User: What surface of the target, a cofilin-2-like protein from Syngnathidae, does this minibinder cover?

Reply: Mainly a helix with exposed hydrophobic side chains and charged residues at either end, plus nearby loops and the N-terminus. The structures and outcomes discussed here are all computed predictions, with no experiment behind them.

User: The target sequence is: MSSGVKVDGAIPILFNSMKFKNTPKVAFFRISDDGKSIIVDEDRQIMPCEKDPYGAFIKMLPSDDCRYIVFDVAYGTKESGDKTQLLFIAWAPEDAPIKCKMVHASSKDYIKKELGLENEWDLHDMADAMNIREMGAKLKGALCVEGRELGCQ
The starting binder, our first template, is: DSEFAEELRMMIDFFERVLEAFRGRNDEDSRQAIKNVLETIVRFIRRHRIRKLRREDSSEERRHHQ

The two are predicted to dock like this:
Amino acid sequence: MSSGVKVDGAIPILFNSMKFKNTPKVAFFRISDDGKSIIVDEDRQIMPCEKDPYGAFIKMLPSDDCRYIVFDVAYGTKESGDKTQLLFIAWAPEDAPIKCKMVHASSKDYIKKELGLENEWDLHDMADAMNIREMGAKLKGALCVEGRELGCQ
Amino acid sequence: DSEFAEELRMMIDFFERVLEAFRGRNDEDSRQAIKNVLETIVRFIRRHRIRKLRREDSSEERRHHQ
Repeated sequence: MSSGVKVDGAIPILFNSMKFKNTPKVAFFRISDDGKSIIVDEDRQIMPCEKDPYGAFIKMLPSDDCRYIVFDVAYGTKESGDKTQLLFIAWAPEDAPIKCKMVHASSKDYIKKELGLENEWDLHDMADAMNIREMGAKLKGALCVEGRELGCQ
Repeated sequence: DSEFAEELRMMIDFFERVLEAFRGRNDEDSRQAIKNVLETIVRFIRRHRIRKLRREDSSEERRHHQ
């Protein structure tokens, strides 16, 4: 069983939509105000029609609060130019309240496991989030990610 | 400083509650949760040390100008 934090029932529904209907492109989740649940952040979703999903994602990261994020990342490898992968992202910026960072850290693997996601990108500041090569490093063989070339690495 | 000490106390208390919640478990989920919380505490301490060093450097510069 979980450590006491529950995943709200809307999360598996939204995640299944991401898996099977390819929408939304990016979903944000947060710890509820009472600290007992992980819930959908209804104000932070990015739809497939977004021209620059990565740029929109960066703009949606709160500077002083934590999120869990699922990003359906489009990437290309030497073998295939149109791969996708659902990437789990744990956003815990340094300026977030301590209590929020602690609950976020202790609940991270529970939500990952509930969604069946093993690959994750842990982020603590905007500079790392804005480094597309770090996202690319989570995607085996990626040469481009979300329309951006990763260069000579 | 007393603010740092209070915040650290809160984090340690939370960590103790996490350890108690997972008492007797030796599965990957419990180990990873404990590790994540510990890493968060370490990051907080490191951030404080960097801030403290910057304040000490500024104070030392002021003494040199006297």
How do they meet?

Reply: The binder's first helix lays M11 and F14 against the target's I98, M102, V103 and S106. Its second helix adds V37, T40, I41 and F44 around I98 and M102, while R43 and R47 form salt bridges with the target's E94 and D95, respectively.

User: Would a candidate with F to N at position 22 and V to A at position 37 hurt the binder's grip?

Reply: Yes, predicted binding is much weaker. N22 trades packing on the target's S3 for a hydrogen bond to the S2 backbone. V37 sits against M102 and S106, whereas alanine only grazes M102. Lost hydrophobic packing is a plausible cause, though the substitutions aren't separated.

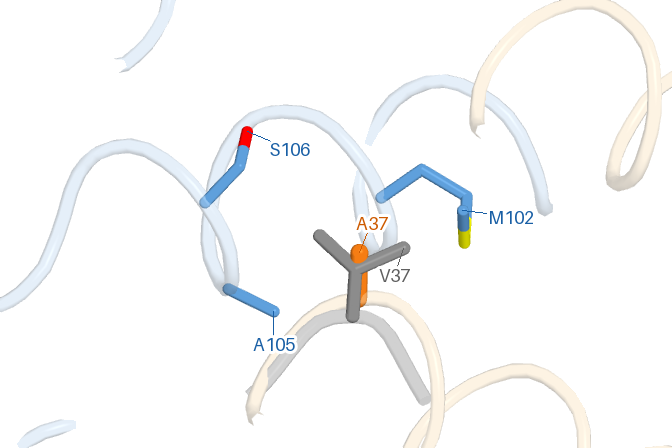
V to A at position 37 near the target's M102, A105 and S106, with the old side chain gray, the new one orange and target residues blue. The close-ups each come from a single predicted structure, whose polar contacts are dashed; the text counts only contacts that most of the models share.

User: E to P at position 60 with R to A at position 63: keep or toss?

Reply: Predicted binding is essentially unaffected, so the template stays. Both lie near the binder's C-terminus and make no lasting target contact before or after.

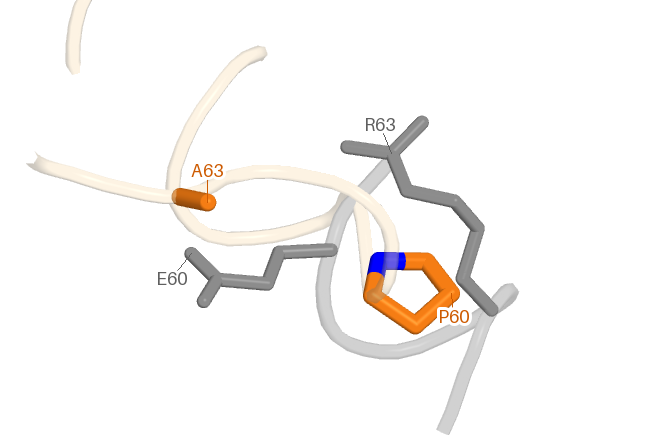
E to P at position 60 and R to A at position 63, with the old binder laid onto the new pose and no target residue close enough to draw.

User: If the binder carried I to L at position 12 and R to N at position 47, would binding get stronger?

Reply: No, it is expected to stay about the same. Position 12 is off the interface. N47 still hydrogen-bonds to the target's E94, and loses both the D95 salt bridge and arginine's closeness to the positive K101. Those losses may offset each other.

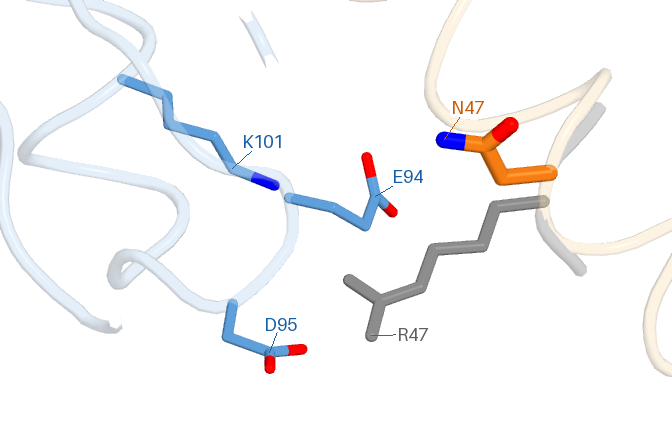
R to N at position 47 beside the target's E94, D95 and K101.

User: Is binding better after F to N at position 22 and R to Q at position 43?

Reply: No, it's predicted to be far worse. N22 again reaches the target's S2 backbone. Neutral Q43 gives up arginine's salt bridge to E94 and its hydrogen bond and packing with H124. The binder's R51 pairs with E94 instead, apparently without making up the loss.

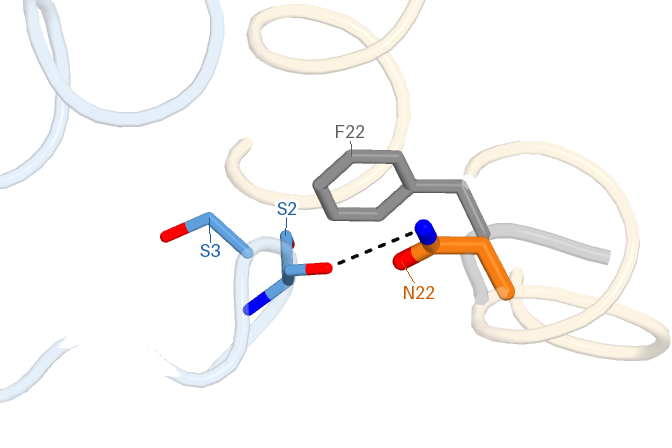
F to N at position 22 by the target's S2 and S3.

User: Any benefit from F to K at position 15 with V to Y at position 37?

Reply: None. The pair is a large predicted liability, and the binder can't be placed reliably. Tyrosine may be too bulky for valine's spot against the target's M102 and S106. F15 has no stable target contact, but a charge there might disturb the binder's own fold.

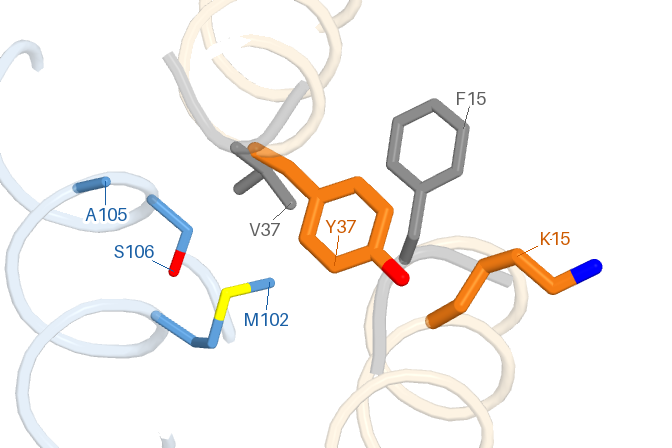
V to Y at position 37 and F to K at position 15, with the target's M102, A105 and S106.

User: Would N to S at position 36 and R to L at position 43 hurt the grip?

Reply: Yes, they are expected to weaken it. The shorter S36 keeps a hydrogen bond to the target's D109 but loses the one to the A105 backbone. L43 rests on H124 but cannot form arginine's polar bonds. New salt bridges, from the binder's R47 to D125 and R51 to E94, seem insufficient to compensate.

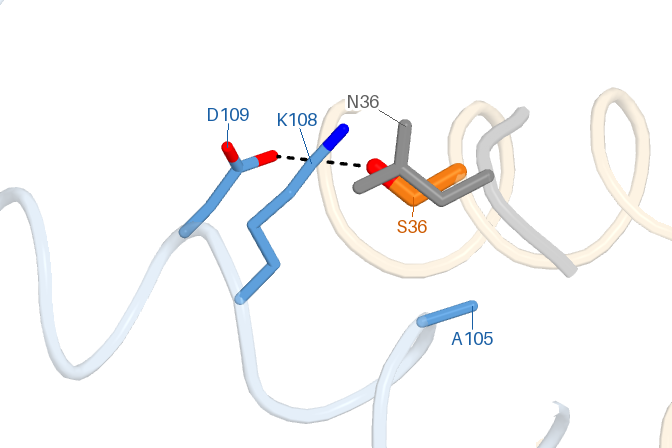
N to S at position 36 near the target's A105, K108 and D109.

User: R to N at position 47 with R to D at position 62: keep or toss?

Reply: Modelled binding holds steady, so neither is adopted. Position 62 doesn't engage the target, and N47 keeps just a hydrogen bond to E94. Again, the salt bridge to D95 looks dispensable.

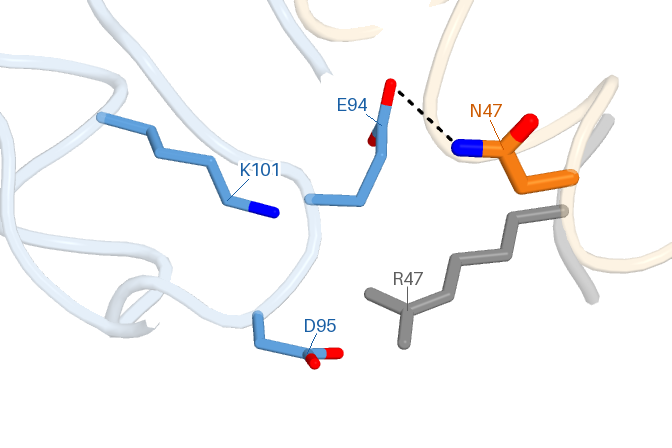
R to N at position 47, shown with the target's E94, D95 and K101.

User: With F to W at position 14 and R to Q at position 43, would binding get stronger?

Reply: No, predicted binding drops sharply, and the pose becomes uncertain. F14 fits against the target's M102, V103 and S106, where a larger ring may not. However, Q43 also removes the charge that pairs with E94, so tryptophan can't be singled out.

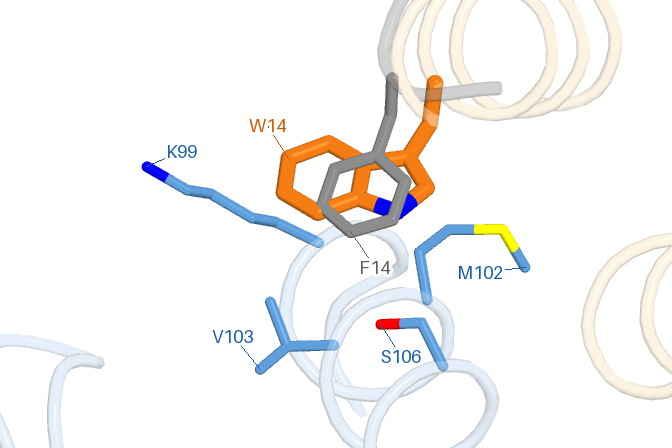
F to W at position 14 among the target's K99, M102, V103 and S106.

User: Is binding better after A to I at position 33 and R to S at position 43?

Reply: Not better; the prediction is about unchanged. Alanine only brushes the target's S106, while I33 packs against S106 and Y110. S43 loses the E94 salt bridge and scarcely reaches H124. Elsewhere, the binder's M10 and T40 gain packing and R47 bonds to H124, while Q32 and N36 lose contacts. Gains may balance losses, so R43 isn't always essential.

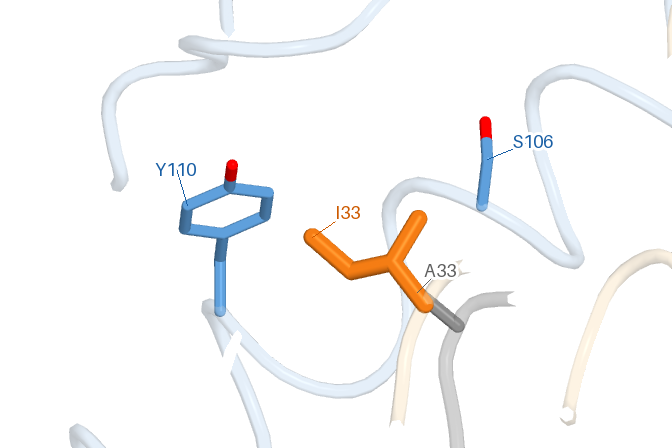
A to I at position 33 beside the target's S106 and Y110.

User: Any benefit from V to M at position 37 with R to Y at position 47?

Reply: Yes, a predicted benefit, and this candidate becomes the template. M37 meets the target's M102 and S106 as valine does, and its longer, flexible chain may fit more closely. Y47 packs on E94 and hydrogen-bonds to D95 without putting a positive charge near K101. Either substitution, or both, could be responsible.

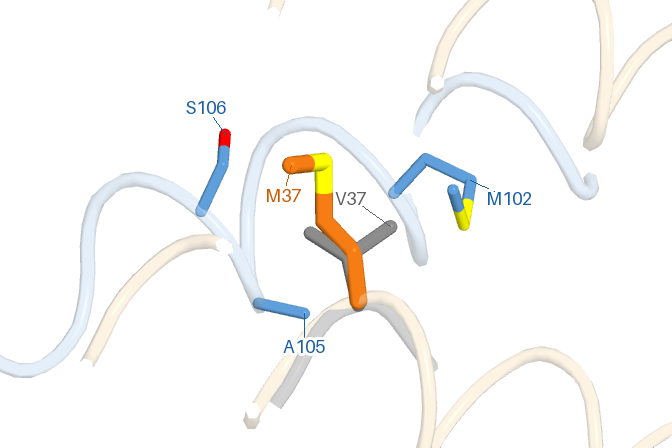
V to M at position 37 with the target's M102, A105 and S106.

User: Would A to H at position 33 and I to L at position 41 hurt the grip?

Reply: Yes, severely in the model, which finds no trustworthy arrangement. In the template, A33 lies against the target's S106 and I41 against M102. A polar ring might crowd the first site, or leucine's different branching might upset the second.

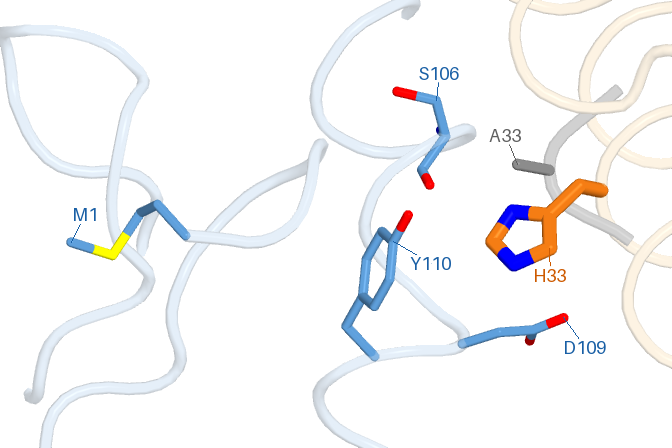
A to H at position 33 near the target's M1, S106, D109 and Y110.

User: F to N at position 22 with D to G at position 29: keep or toss?

Reply: Keep; predicted binding improves, and both enter the template. F22 now only skims the target's S2, whereas N22 packs there and hydrogen-bonds to its backbone. G29 gives up a salt bridge with K113 and lightly touches S2 and D109. N22 also appears in two much weaker candidates, so its partner substitutions or the changed template probably matter.

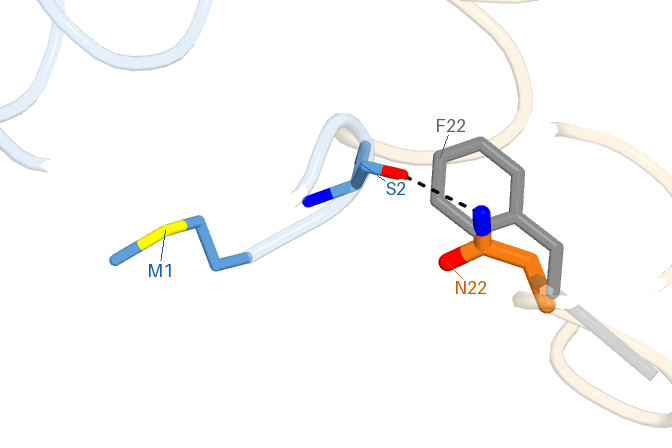
F to N at position 22 next to the target's M1 and S2.

User: If the binder carried M to A at position 37 and Y to N at position 47, would binding get stronger?

Reply: No, it is predicted to weaken greatly. A37 makes only glancing contact with the target's M102, A105 and S106. N47 bonds to E94 but loses tyrosine's hold on D95. Since asparagine is tolerated there in earlier candidates, alanine is the likelier cause.

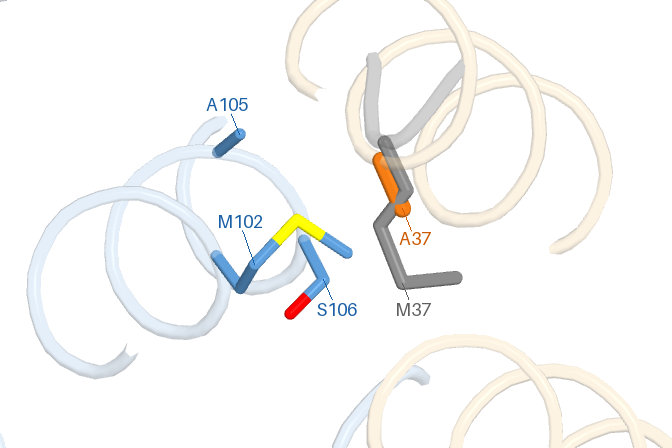
M to A at position 37 facing the target's M102, A105 and S106.

User: Is binding better after R to H at position 25 and R to H at position 43?

Reply: No, it's computed to be worse. Loop residue 25 loses faint contact with the target's M1 and S2. H43 still touches E94 and H124, but the salt bridge becomes a hydrogen bond and the hydrogen bond to H124 disappears. A shorter, mostly neutral side chain probably suits this acidic edge less well.

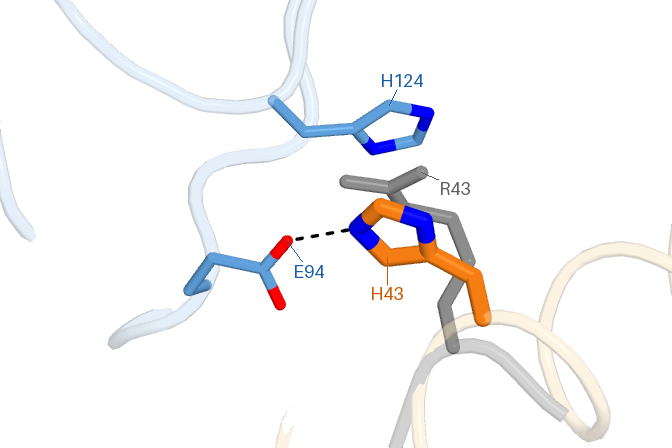
R to H at position 43 with the target's E94 and H124.

User: Any benefit from M to E at position 10 with I to R at position 50?

Reply: No predicted benefit or harm, so the template stands. E10 packs on the target's I98 as methionine does, perhaps through the carbon part of its side chain. R50 gains only marginal contact with E94.

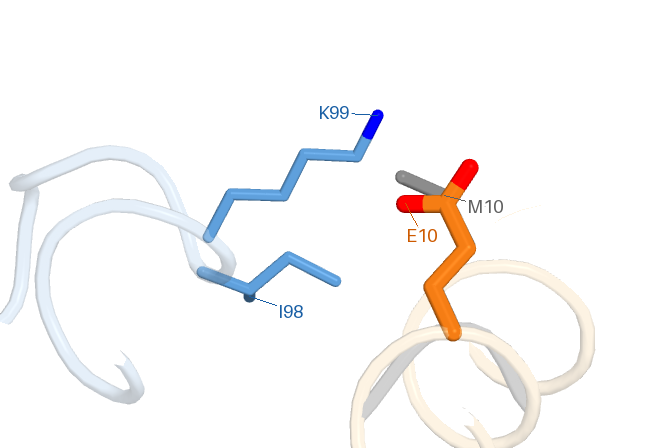
M to E at position 10 near the target's I98 and K99.

User: Would M to A at position 37 and D to T at position 57 hurt the grip?

Reply: Yes, the predicted loss is large. A37 hardly reaches the target's M102 and A105, and the binder's M10 comes off I98. New contacts, from R25 to the target's M1 and A33 to S2, don't appear to compensate. Position 57 is away from the interface, which points to lost packing at 37.

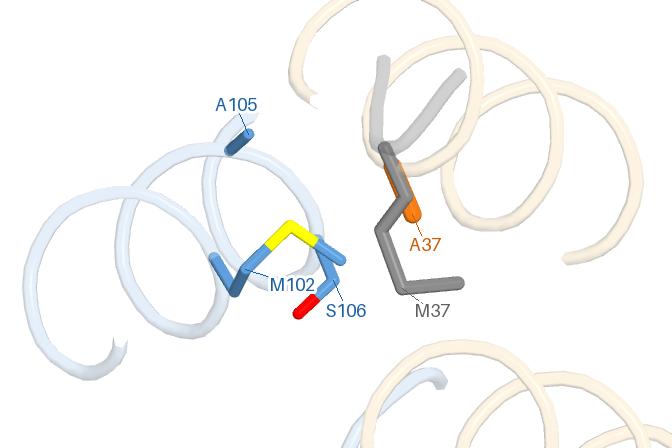
M to A at position 37, drawn with the target's M102, A105 and S106.

User: Which design comes out best?

Reply: The one carrying N22, G29, M37 and Y47. It has a confidently modelled interface and is predicted to bind better than the start.
Its sequence is: DSEFAEELRMMIDFFERVLEANRGRNDEGSRQAIKNMLETIVRFIRYHRIRKLRREDSSEERRHHQ

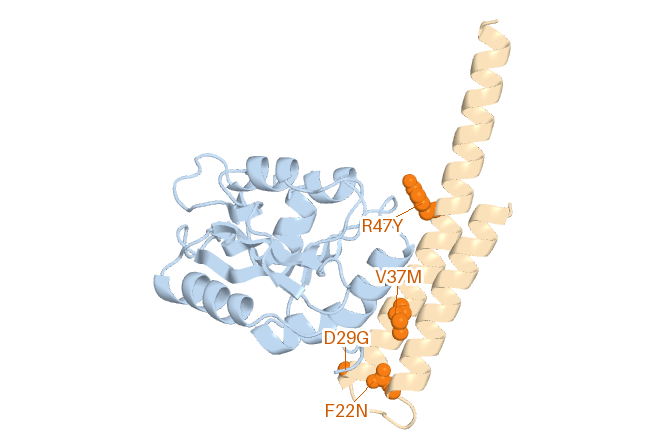
The final complex, with the target pale blue, the binder pale orange and side chains that differ from the start as orange spheres.

User: So what does this target want from a binder?

Reply: The predictions favor hydrophobic cover over the target's I98, M102 and V103, supplied by the binder's M11, F14, M37, I41 and F44. Position 37 gives the clearest lesson: valine or methionine serves, while every candidate with alanine fares far worse.

Around that core, they favor polar partners: N36 for the target's A105 backbone, R43 for E94 and H124, and Y47 for D95, although position 47 tolerates some variety. N22, paired with G29, suits the target's N-terminus. Replacing R43 is risky, breaking even only as serine alongside I33.

The predictions also caution against bulky rings such as W14, H33 and Y37, though each comes with a second substitution. Changes in the binder's C-terminal stretch show no sign of helping.